Fitting a minibinder to a Paenibacillus GAF domain

The site on this GAF domain-containing protein from Paenibacillus poses a problem of mixed chemistry. Aromatic and aliphatic side chains lie among charged groups and loop backbone, so a binder must cover nonpolar surface without stranding polar atoms. The effects on binding described here, like the structures behind them, are computed and have not been measured.

Target sequence: MHRLTLLDEEALNRLHQNLTSDFTAIVLLTEPEGKLRVISSLGRRSERTSKLAFRPSQGIAQHVFKYGRKYMIDGSSLDLSGLRQACPLLLAERLKSIIAVPILHNKLPVGLIITGHRSNYTFTDTDIKRAQNEANVISQSINAFYPVSP

Starting binder, 65 residues: MSREAQRAQLQFRIRALMLAPKEDLSRRERRRIKRRARYYKRKYERLKKKYGGPDLDPELSEYLN

Here is the predicted structure of the unmutated complex.
């Protein structure tokens, strides 16, 4: 099971603070059941959040895992897919605007970092770049923990 | 690394390969992903044969059948 490093916790904190988010979390695949779980978070309001386990085929995770790309809902965009309502994490934390960025191991999605607001918030280009950069920090940490083998 | 940790790491690697985005991959690339996942499955089965322990998660086994 992957254990978070100090670098991972620092990345989480930087993203949360720099975007002034209401909630930020590292969400990873866990074994043996292959469920996504909130491994660490800031700004949690619900006790349910720490106990959530959901499939990579559900909600926002579906997009992130299927396409290997970020997913974003903000005050200037529509959630045309309805993925927000299918996502237990967004419901539990009452998030209205989010960025979810894949965490990668050897270019393969293994989780996501998610940050967001309980209000309609419009993310700037700088916010988006920061989220991607912090996801990269965590991805590099995971690659060091599970080295890429031939 | 403990045997439980080794089993978890092998399942983690297989699952990441199972879930990998495939929309832009050729048939050859998709077969390569599956071959790599089967390599980790064989390592899991050897670990199980040598030391015992739980079966590979049925979802992963089904993917690789």
């Amino acid at each position: 099971m992957h254990r978070l490093t100090l670098l991972d916790e620092e990345a989480l904190n930087r993203l949360h603070q720099n975007l002034t988010s209401d909630f930020t979390a590292i969400v990873l695949l866990t074994e043996p059941e292959g469920k996504l779980r909130v491994i660490s978070s800031l700004g949690r309001r619900s006790e349910r959040t720490s106990k959530l386990a959901f499939r990579p085929s559900q909600g926002i995770a579906q997009h992130v895992f299927k396409y290997g790309r970020k997913y974003m809902i903000d005050g200037s965009s529509l959630d045309l897919s309805g993925l927000r309502q299918a996502c237990p994490l967004l419901l539990a934390e009452r998030l209205k605007s989010i960025i979810a960025v894949p965490i990668l191991h050897n270019k393969l999605p293994v989780g996501l970092i998610i940050t967001g607001h309980r209000s309609n918030y419009t993310f700037t280009d700088t916010d988006i770049k920061r989220a991607q950069n912090e996801a990269n920090v965590i991805s590099q940490s995971i690659n060091a923990f599970y080295p890429v083998s031939p | 690394m403990s045997r439980e940790a080794q089993r978890a790491q092998l399942q983690f690697r297989i699952r990441a390969l199972m879930l990998a985005p495939k929309e832009d991959l050729s048939r050859r690339e998709r077969r390569r992903i599956k071959r790599r996942a089967r390599y980790y499955k064989r390592k899991y089965e050897r670990l199980k044969k040598k030391y015992g322990g739980p079966d590979l998660d049925p979802e992963l086994s089904e993917y690789l059948n």

Each candidate is made from the baseline, the best design so far, and compared with it. Edited residues always belong to the binder, and their contact partners to the target.

1. Ala8Asn and Leu19Trp alter the first helix, where Ala8 grazes target Met1 and Glu31, and Leu19 rests on Leu29, Pro56 and Phe65. Predicted affinity decreases sharply. No reliable binding pose emerges, so neither edit can be blamed individually, and the starting design remains the baseline.

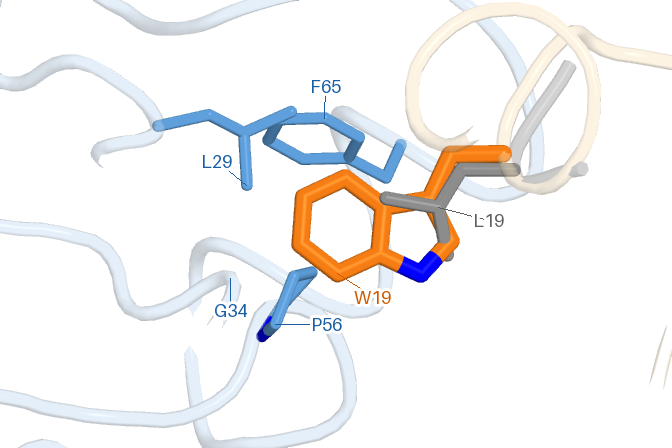
Leu19Trp, overlaid on the baseline pose near target Leu29, Pro56 and Phe65, with the old side chain gray, the new orange and target residues blue. Dashes in these pictures mark polar contacts in a single prediction; some don't hold up in repeat predictions, and the text doesn't count them.

2. Arg15Ile, Ala16His and Pro21Ala come together. Arg15 forms a salt bridge with target Glu31 and touches Leu29 and Gly34; Ala16 meets Leu108; Pro21 lies against Lys66, Tyr67 and Pro109. The candidate is far inferior by the score and has no dependable pose. Removing both a charge pair and a rigid loop residue may be responsible.

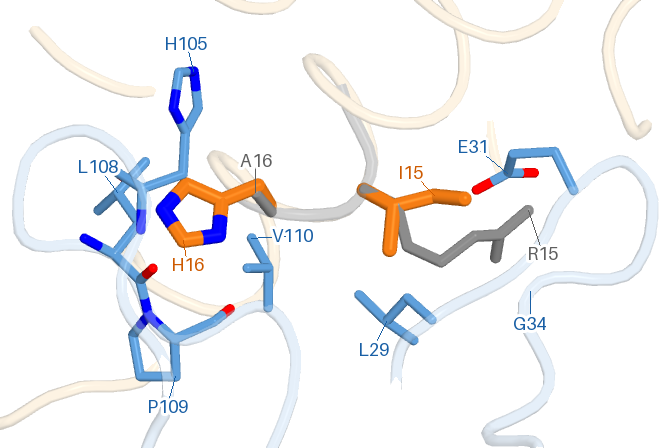
Arg15Ile and Ala16His, overlaid near target Glu31, Gly34 and Leu108.

3. Ala8Asn and Leu19Trp return with Gln9His. Beyond the Ala8 and Leu19 contacts already described, Gln9 leans on target Tyr146. Predicted affinity again falls steeply, and the placement is uncertain. Histidine at position 9 does not rescue the other two edits.

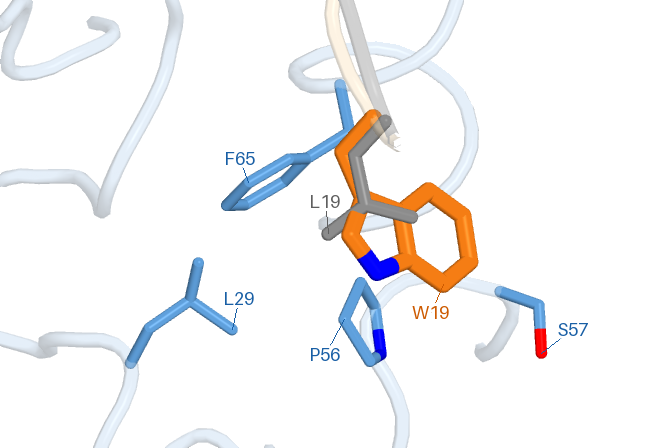
Leu19Trp, overlaid near target Pro56, Ser57 and Phe65.

4. Leu17Ser and Leu19Met replace two leucines, the first touching target Leu108 and the second Leu29, Pro56 and Phe65. By the score, the result is much inferior. No convincing complex forms; small, polar serine plausibly gives up nonpolar cover that flexible methionine cannot replace.

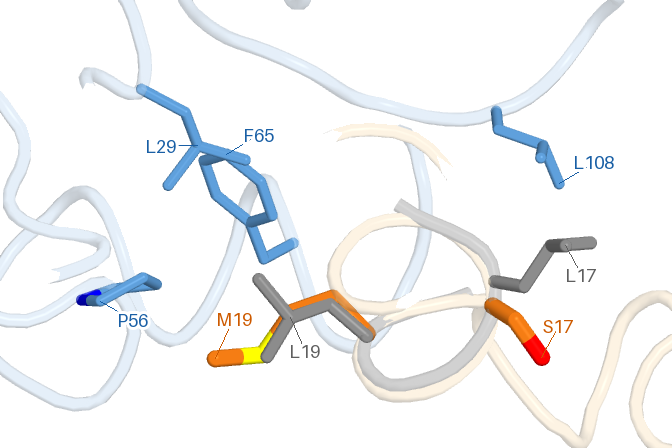
Leu19Met and Leu17Ser, overlaid near target Leu29, Phe65 and Leu108.

5. Phe12Leu, Leu19Ile and Pro21Glu span three patches. Phe12 sits against target His105, Val110 and Tyr146, Leu19 beside Phe65, and Pro21 beside Tyr67. A large decrease in predicted affinity follows, without a trustworthy pose. Leucine lacks phenylalanine's flat face, which may matter between two target rings.

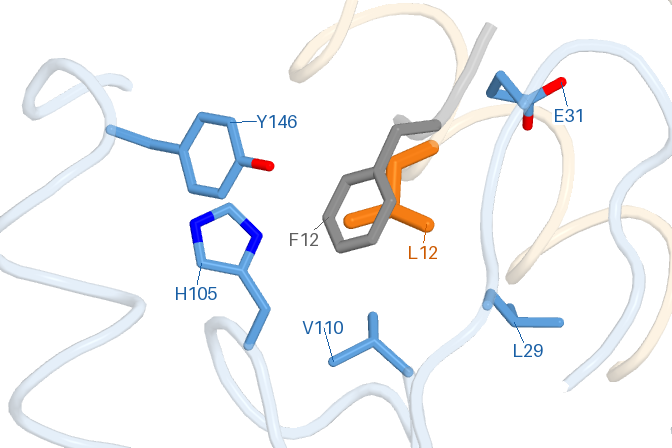
Phe12Leu with target His105, Val110 and Tyr146.

6. Gln9His, Arg15Tyr and Ala20Leu edit the contact with target Tyr146, the bridge to Glu31, and a loop residue that brushes Phe65 and Leu108. The candidate is inferior by the score. The binder docks differently: His9 meets target Phe145, Tyr15 touches Thr30 and hydrogen-bonds to the Glu31 backbone, and Leu20 finds no lasting partner. That hydrogen bond may be a poor substitute for the charge pair.

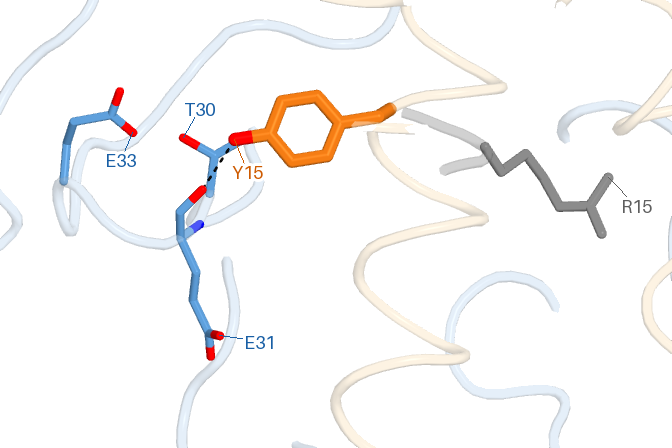
Arg15Tyr in the new pose, with target Thr30, Glu31 and Glu33.

7. Pro21Ile changes the loop residue facing target Lys66, Tyr67 and Pro109, while Glu59Ser changes a third-helix residue just within reach of Arg55. Predicted affinity drops greatly, and no pose is well supported. Isoleucine preserves nonpolar character but not proline's backbone constraint, a possible cause alongside the lost charge.

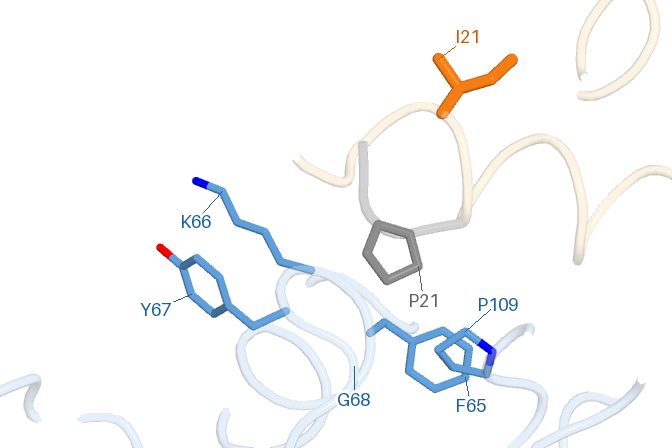
Pro21Ile, overlaid near target Lys66, Tyr67 and Pro109.

8. Gln9Leu and Leu19Tyr alter the contacts with target Tyr146 and with the Leu29, Pro56 and Phe65 patch. This pair is far inferior by the score. Without a credible pose, the contacts offer no explanation.

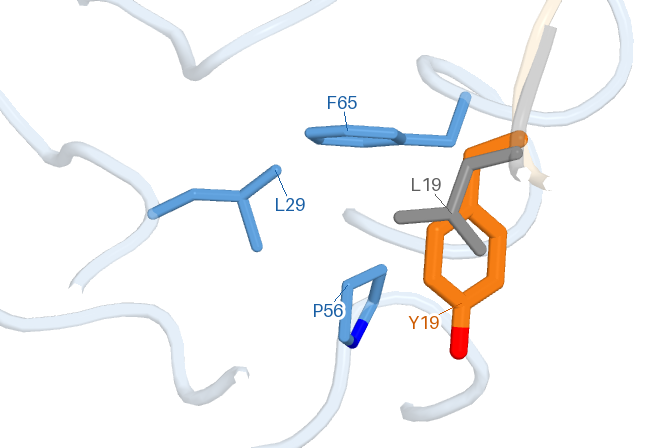
Leu19Tyr with target Leu29, Pro56 and Phe65.

9. Phe12Val and Arg15Gly shorten the side chains that meet target His105, Val110 and Tyr146 and pair with Glu31. Predicted affinity decreases heavily. The binder has no settled position, perhaps because a ring and a charge disappear together; glycine also tends to destabilize helices.

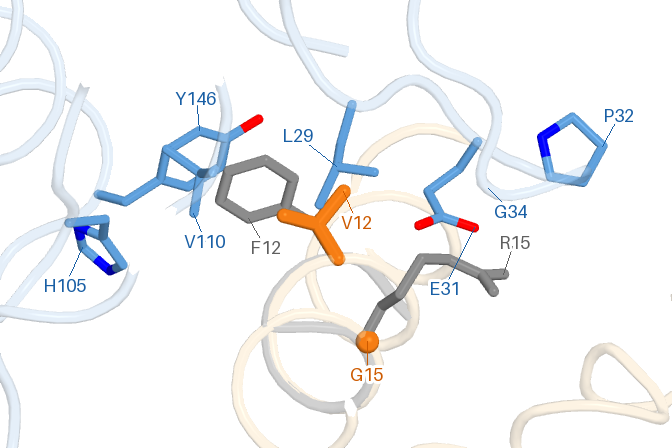
Phe12Val and Arg15Gly, overlaid near target Glu31, His105 and Tyr146.

10. Leu19Pro accompanies Asp57Glu. Leu19 covers the patch around target Phe65, and Asp57 lies near the similarly charged Glu31. The score marks this candidate as much inferior, with its docking unresolved. Proline may distort the helix, while glutamate retains the negative charge.

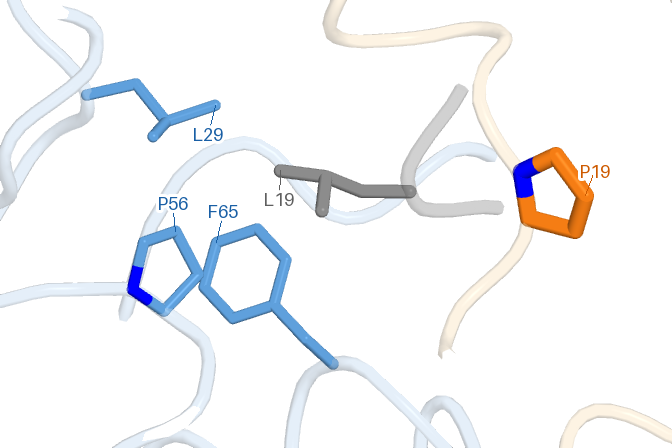
Leu19Pro, overlaid near target Leu29, Pro56 and Phe65.

11. Gln9Phe and Gln11Phe put rings in place of amides that touch target Tyr146 and Glu31, respectively. Predicted affinity is far lower, and no firm pose results. Phenylalanine offers no side-chain hydrogen bond, a possible drawback beside a carboxylate.

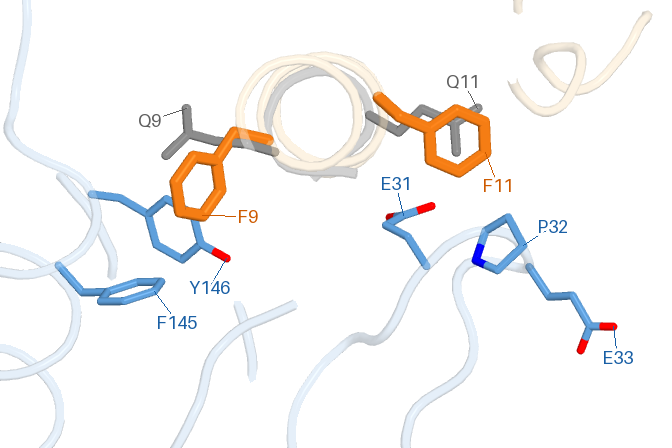
Gln9Phe and Gln11Phe, overlaid near target Glu31, Phe145 and Tyr146.

12. Gln11Lys and Glu23Tyr replace residues lying against target Glu31 and Tyr67. The candidate proves greatly inferior by the score. Although lysine could in principle pair with the acid and tyrosine stack on the ring, no reliable complex appears, and the cause is unclear.

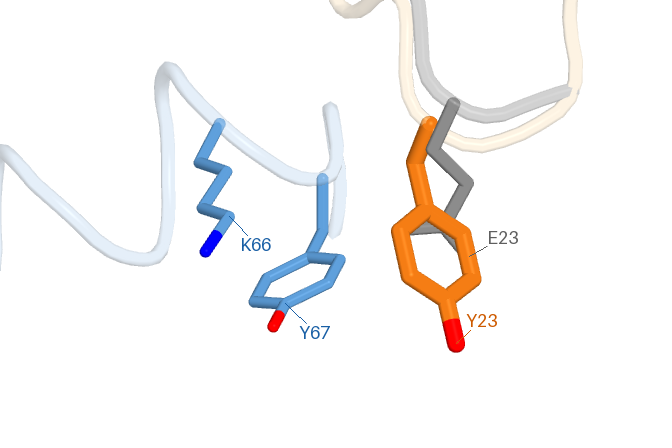
Glu23Tyr with target Lys66 and Tyr67.

13. Arg13Lys joins Leu19Tyr. Arg13 hydrogen-bonds to the backbone of target Pro147, and Leu19 contacts Leu29, Pro56 and Phe65. Predicted affinity decreases markedly, leaving the pose undetermined. Tyr19 is shared with candidate 8, which casts suspicion on it, though it is never tested alone.

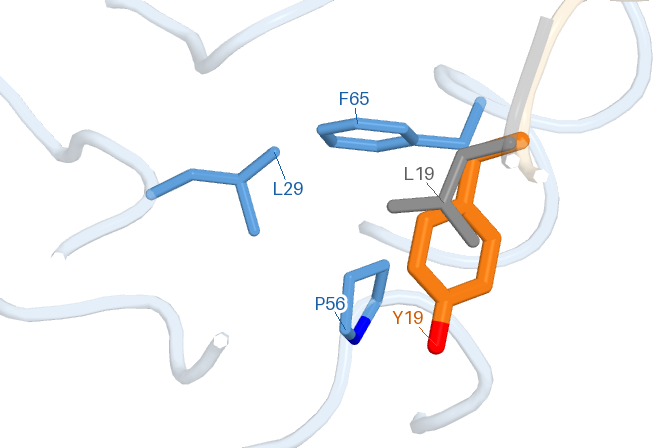
Leu19Tyr beside target Leu29, Pro56 and Phe65.

14. Ala8Asn and Gln9His edit the residue grazing target Met1 and Glu31 and its neighbor on Tyr146. Predicted affinity increases greatly, and both edits enter the baseline. Asn8 now rests against Glu31, and His9 keeps the Tyr146 contact. A polar amide beside the acid and a ring beside tyrosine plausibly fit better, although their contributions cannot be separated. Candidate 3 differs only by Trp19, so tryptophan is harmful in that background.

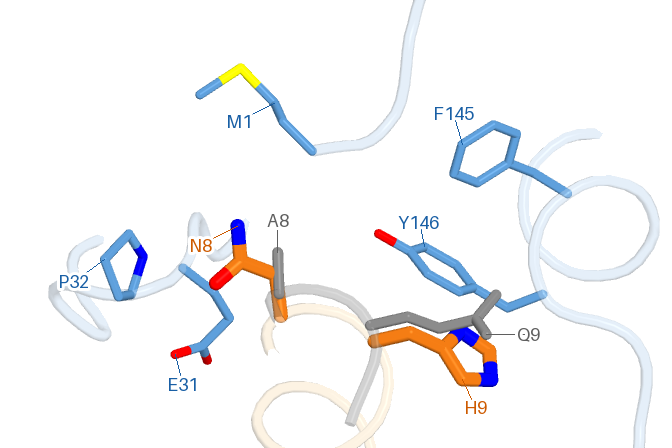
Ala8Asn and Gln9His with target Glu31, Phe145 and Tyr146.

15. Arg13His, Leu19Trp and Ser61Glu are combined. Arg13 bonds to the target Pro147 backbone, Leu19 covers Leu29, Pro56 and Phe65, and Ser61 has no stable partner. The candidate is superior by the score, and all three edits carry forward. His13 lies on target Tyr146, Trp19 trades Leu29 for Ser57 while keeping Pro56 and Phe65, and Glu61 makes no steady contact. Binder His9 also gains target Phe145, and binder Glu23 bridges to Lys66. Tryptophan's broad face apparently suits this patch only in the right company, perhaps that of His13.

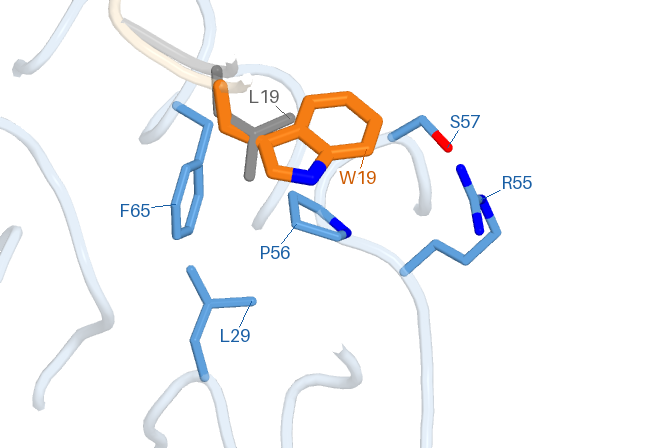
Leu19Trp with target Leu29, Pro56, Ser57 and Phe65.

16. Asn8Ala, His9Phe and Arg15Trp come next. Asn8 touches target Glu31, His9 meets Phe145 and Tyr146, and Arg15 bridges to Glu31 and hydrogen-bonds to the Pro32 backbone. Predicted affinity decreases sharply. In an altered pose, Ala8 loses contact, Phe9 retains only Phe145, and Trp15 touches Thr30 and Arg37 while bonding to the Glu31 backbone. As in candidate 6, a ring at position 15 accompanies a shift, suggesting that arginine helps set the orientation.

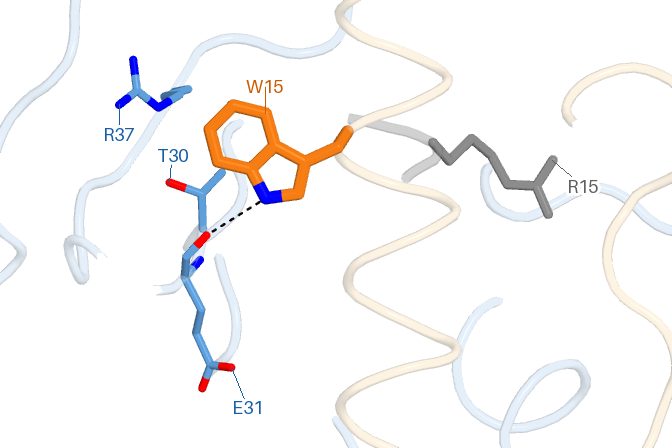
Arg15Trp in the new pose, with target Thr30, Glu31 and Arg37.

17. Asn8Asp and Tyr39Gln alter the neighbor of target Glu31 and a second-helix residue resting on Ser149. The result is far inferior by the score. Asp8 still touches Glu31, probably with charge repulsion, and Gln39 loses Ser149. Binder His9, His13 and Arg15 also lose packing against target Phe145, Tyr146 and Glu31, respectively.

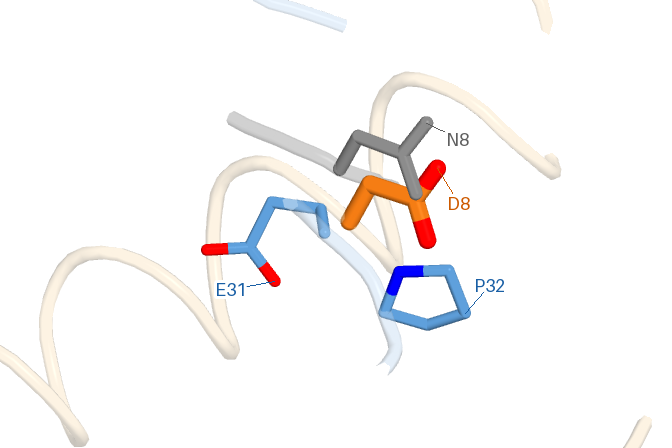
Asn8Asp with target Glu31 and Pro32.

18. His13Arg and Trp19Leu replace the rings lying on target Tyr146 and on Pro56, Ser57 and Phe65. Predicted affinity decreases. Arg13 and Leu19 resume their original contacts, while binder His9, Glu23 and Tyr39 lose packing against target Phe145, Lys66 and Ser149. Since Glu61 remains, the two rings, taken together, appear to contribute to the baseline's advantage.

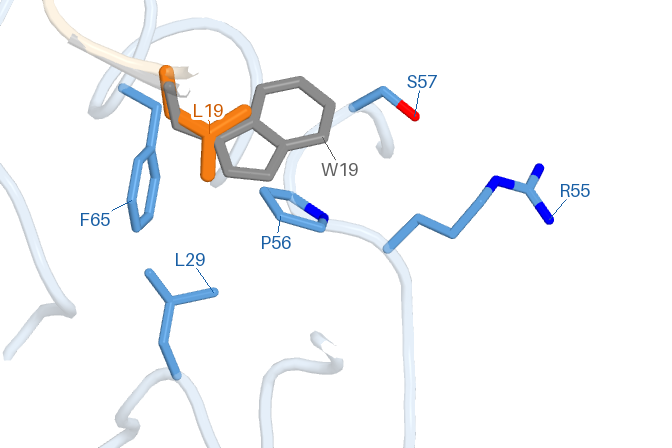
Trp19Leu with target Leu29, Pro56, Ser57 and Phe65.

19. Gln11Ile, Glu23Gln and Tyr39Trp change residues that hydrogen-bond to target Glu31, bridge to Lys66 and touch Ser149, respectively. By the score, the candidate is much inferior. Ile11 still meets Glu31 but cannot hydrogen-bond, Gln23 keeps only Tyr67, and Trp39 stays on Ser149; binder His9 loses target Phe145. The two missing polar interactions are a likely cause.

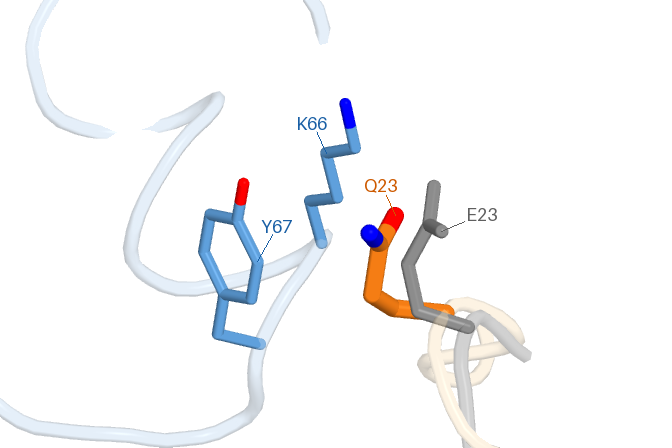
Glu23Gln with target Lys66 and Tyr67.

Candidate 15 is the best overall, with a confidently modelled interface and far higher predicted affinity than the start. It carries Ala8Asn, Gln9His, Arg13His, Leu19Trp and Ser61Glu.

Final binder: MSREAQRNHLQFHIRALMWAPKEDLSRRERRRIKRRARYYKRKYERLKKKYGGPDLDPELEEYLN

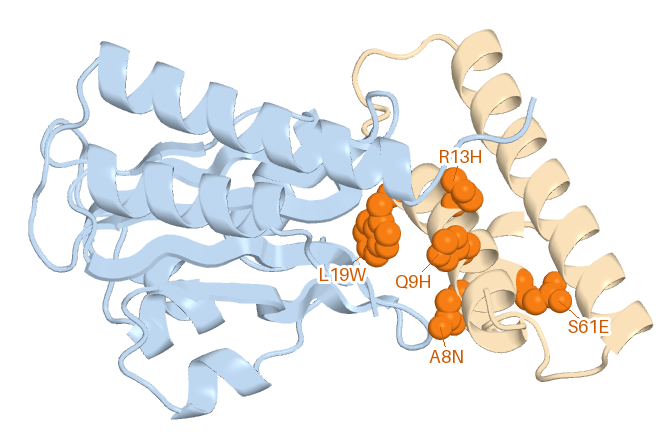
The final complex, with the target pale blue, the binder pale orange and side chains that differ from the start as orange spheres.

The predictions favor an interface carried by the first helix and the loop after it, although grouped edits leave individual preferences tentative. Around target Glu31, they favor hydrogen-bond donors: neutral Asn8 and Gln11, and positively charged Arg15. Around target Tyr146, they favor rings: His9, Phe12 and His13. Binder Leu17 supplies nonpolar cover for target Leu108, and Trp19 covers Pro56 and Phe65, but is favored only in the design that also has His13 and Glu61.

Beside target Lys66 and Tyr67, the preferred residues are rigid Pro21 and acidic Glu23. Farther along the binder, Arg36, Tyr39 and Lys43 meet target Ser149, and Glu59 pairs with Arg55. The predictions argue against an acid at position 8, a nonpolar side chain at 11, a smaller aliphatic one at 12, and giving up Arg15, Pro21 or the charge at 23.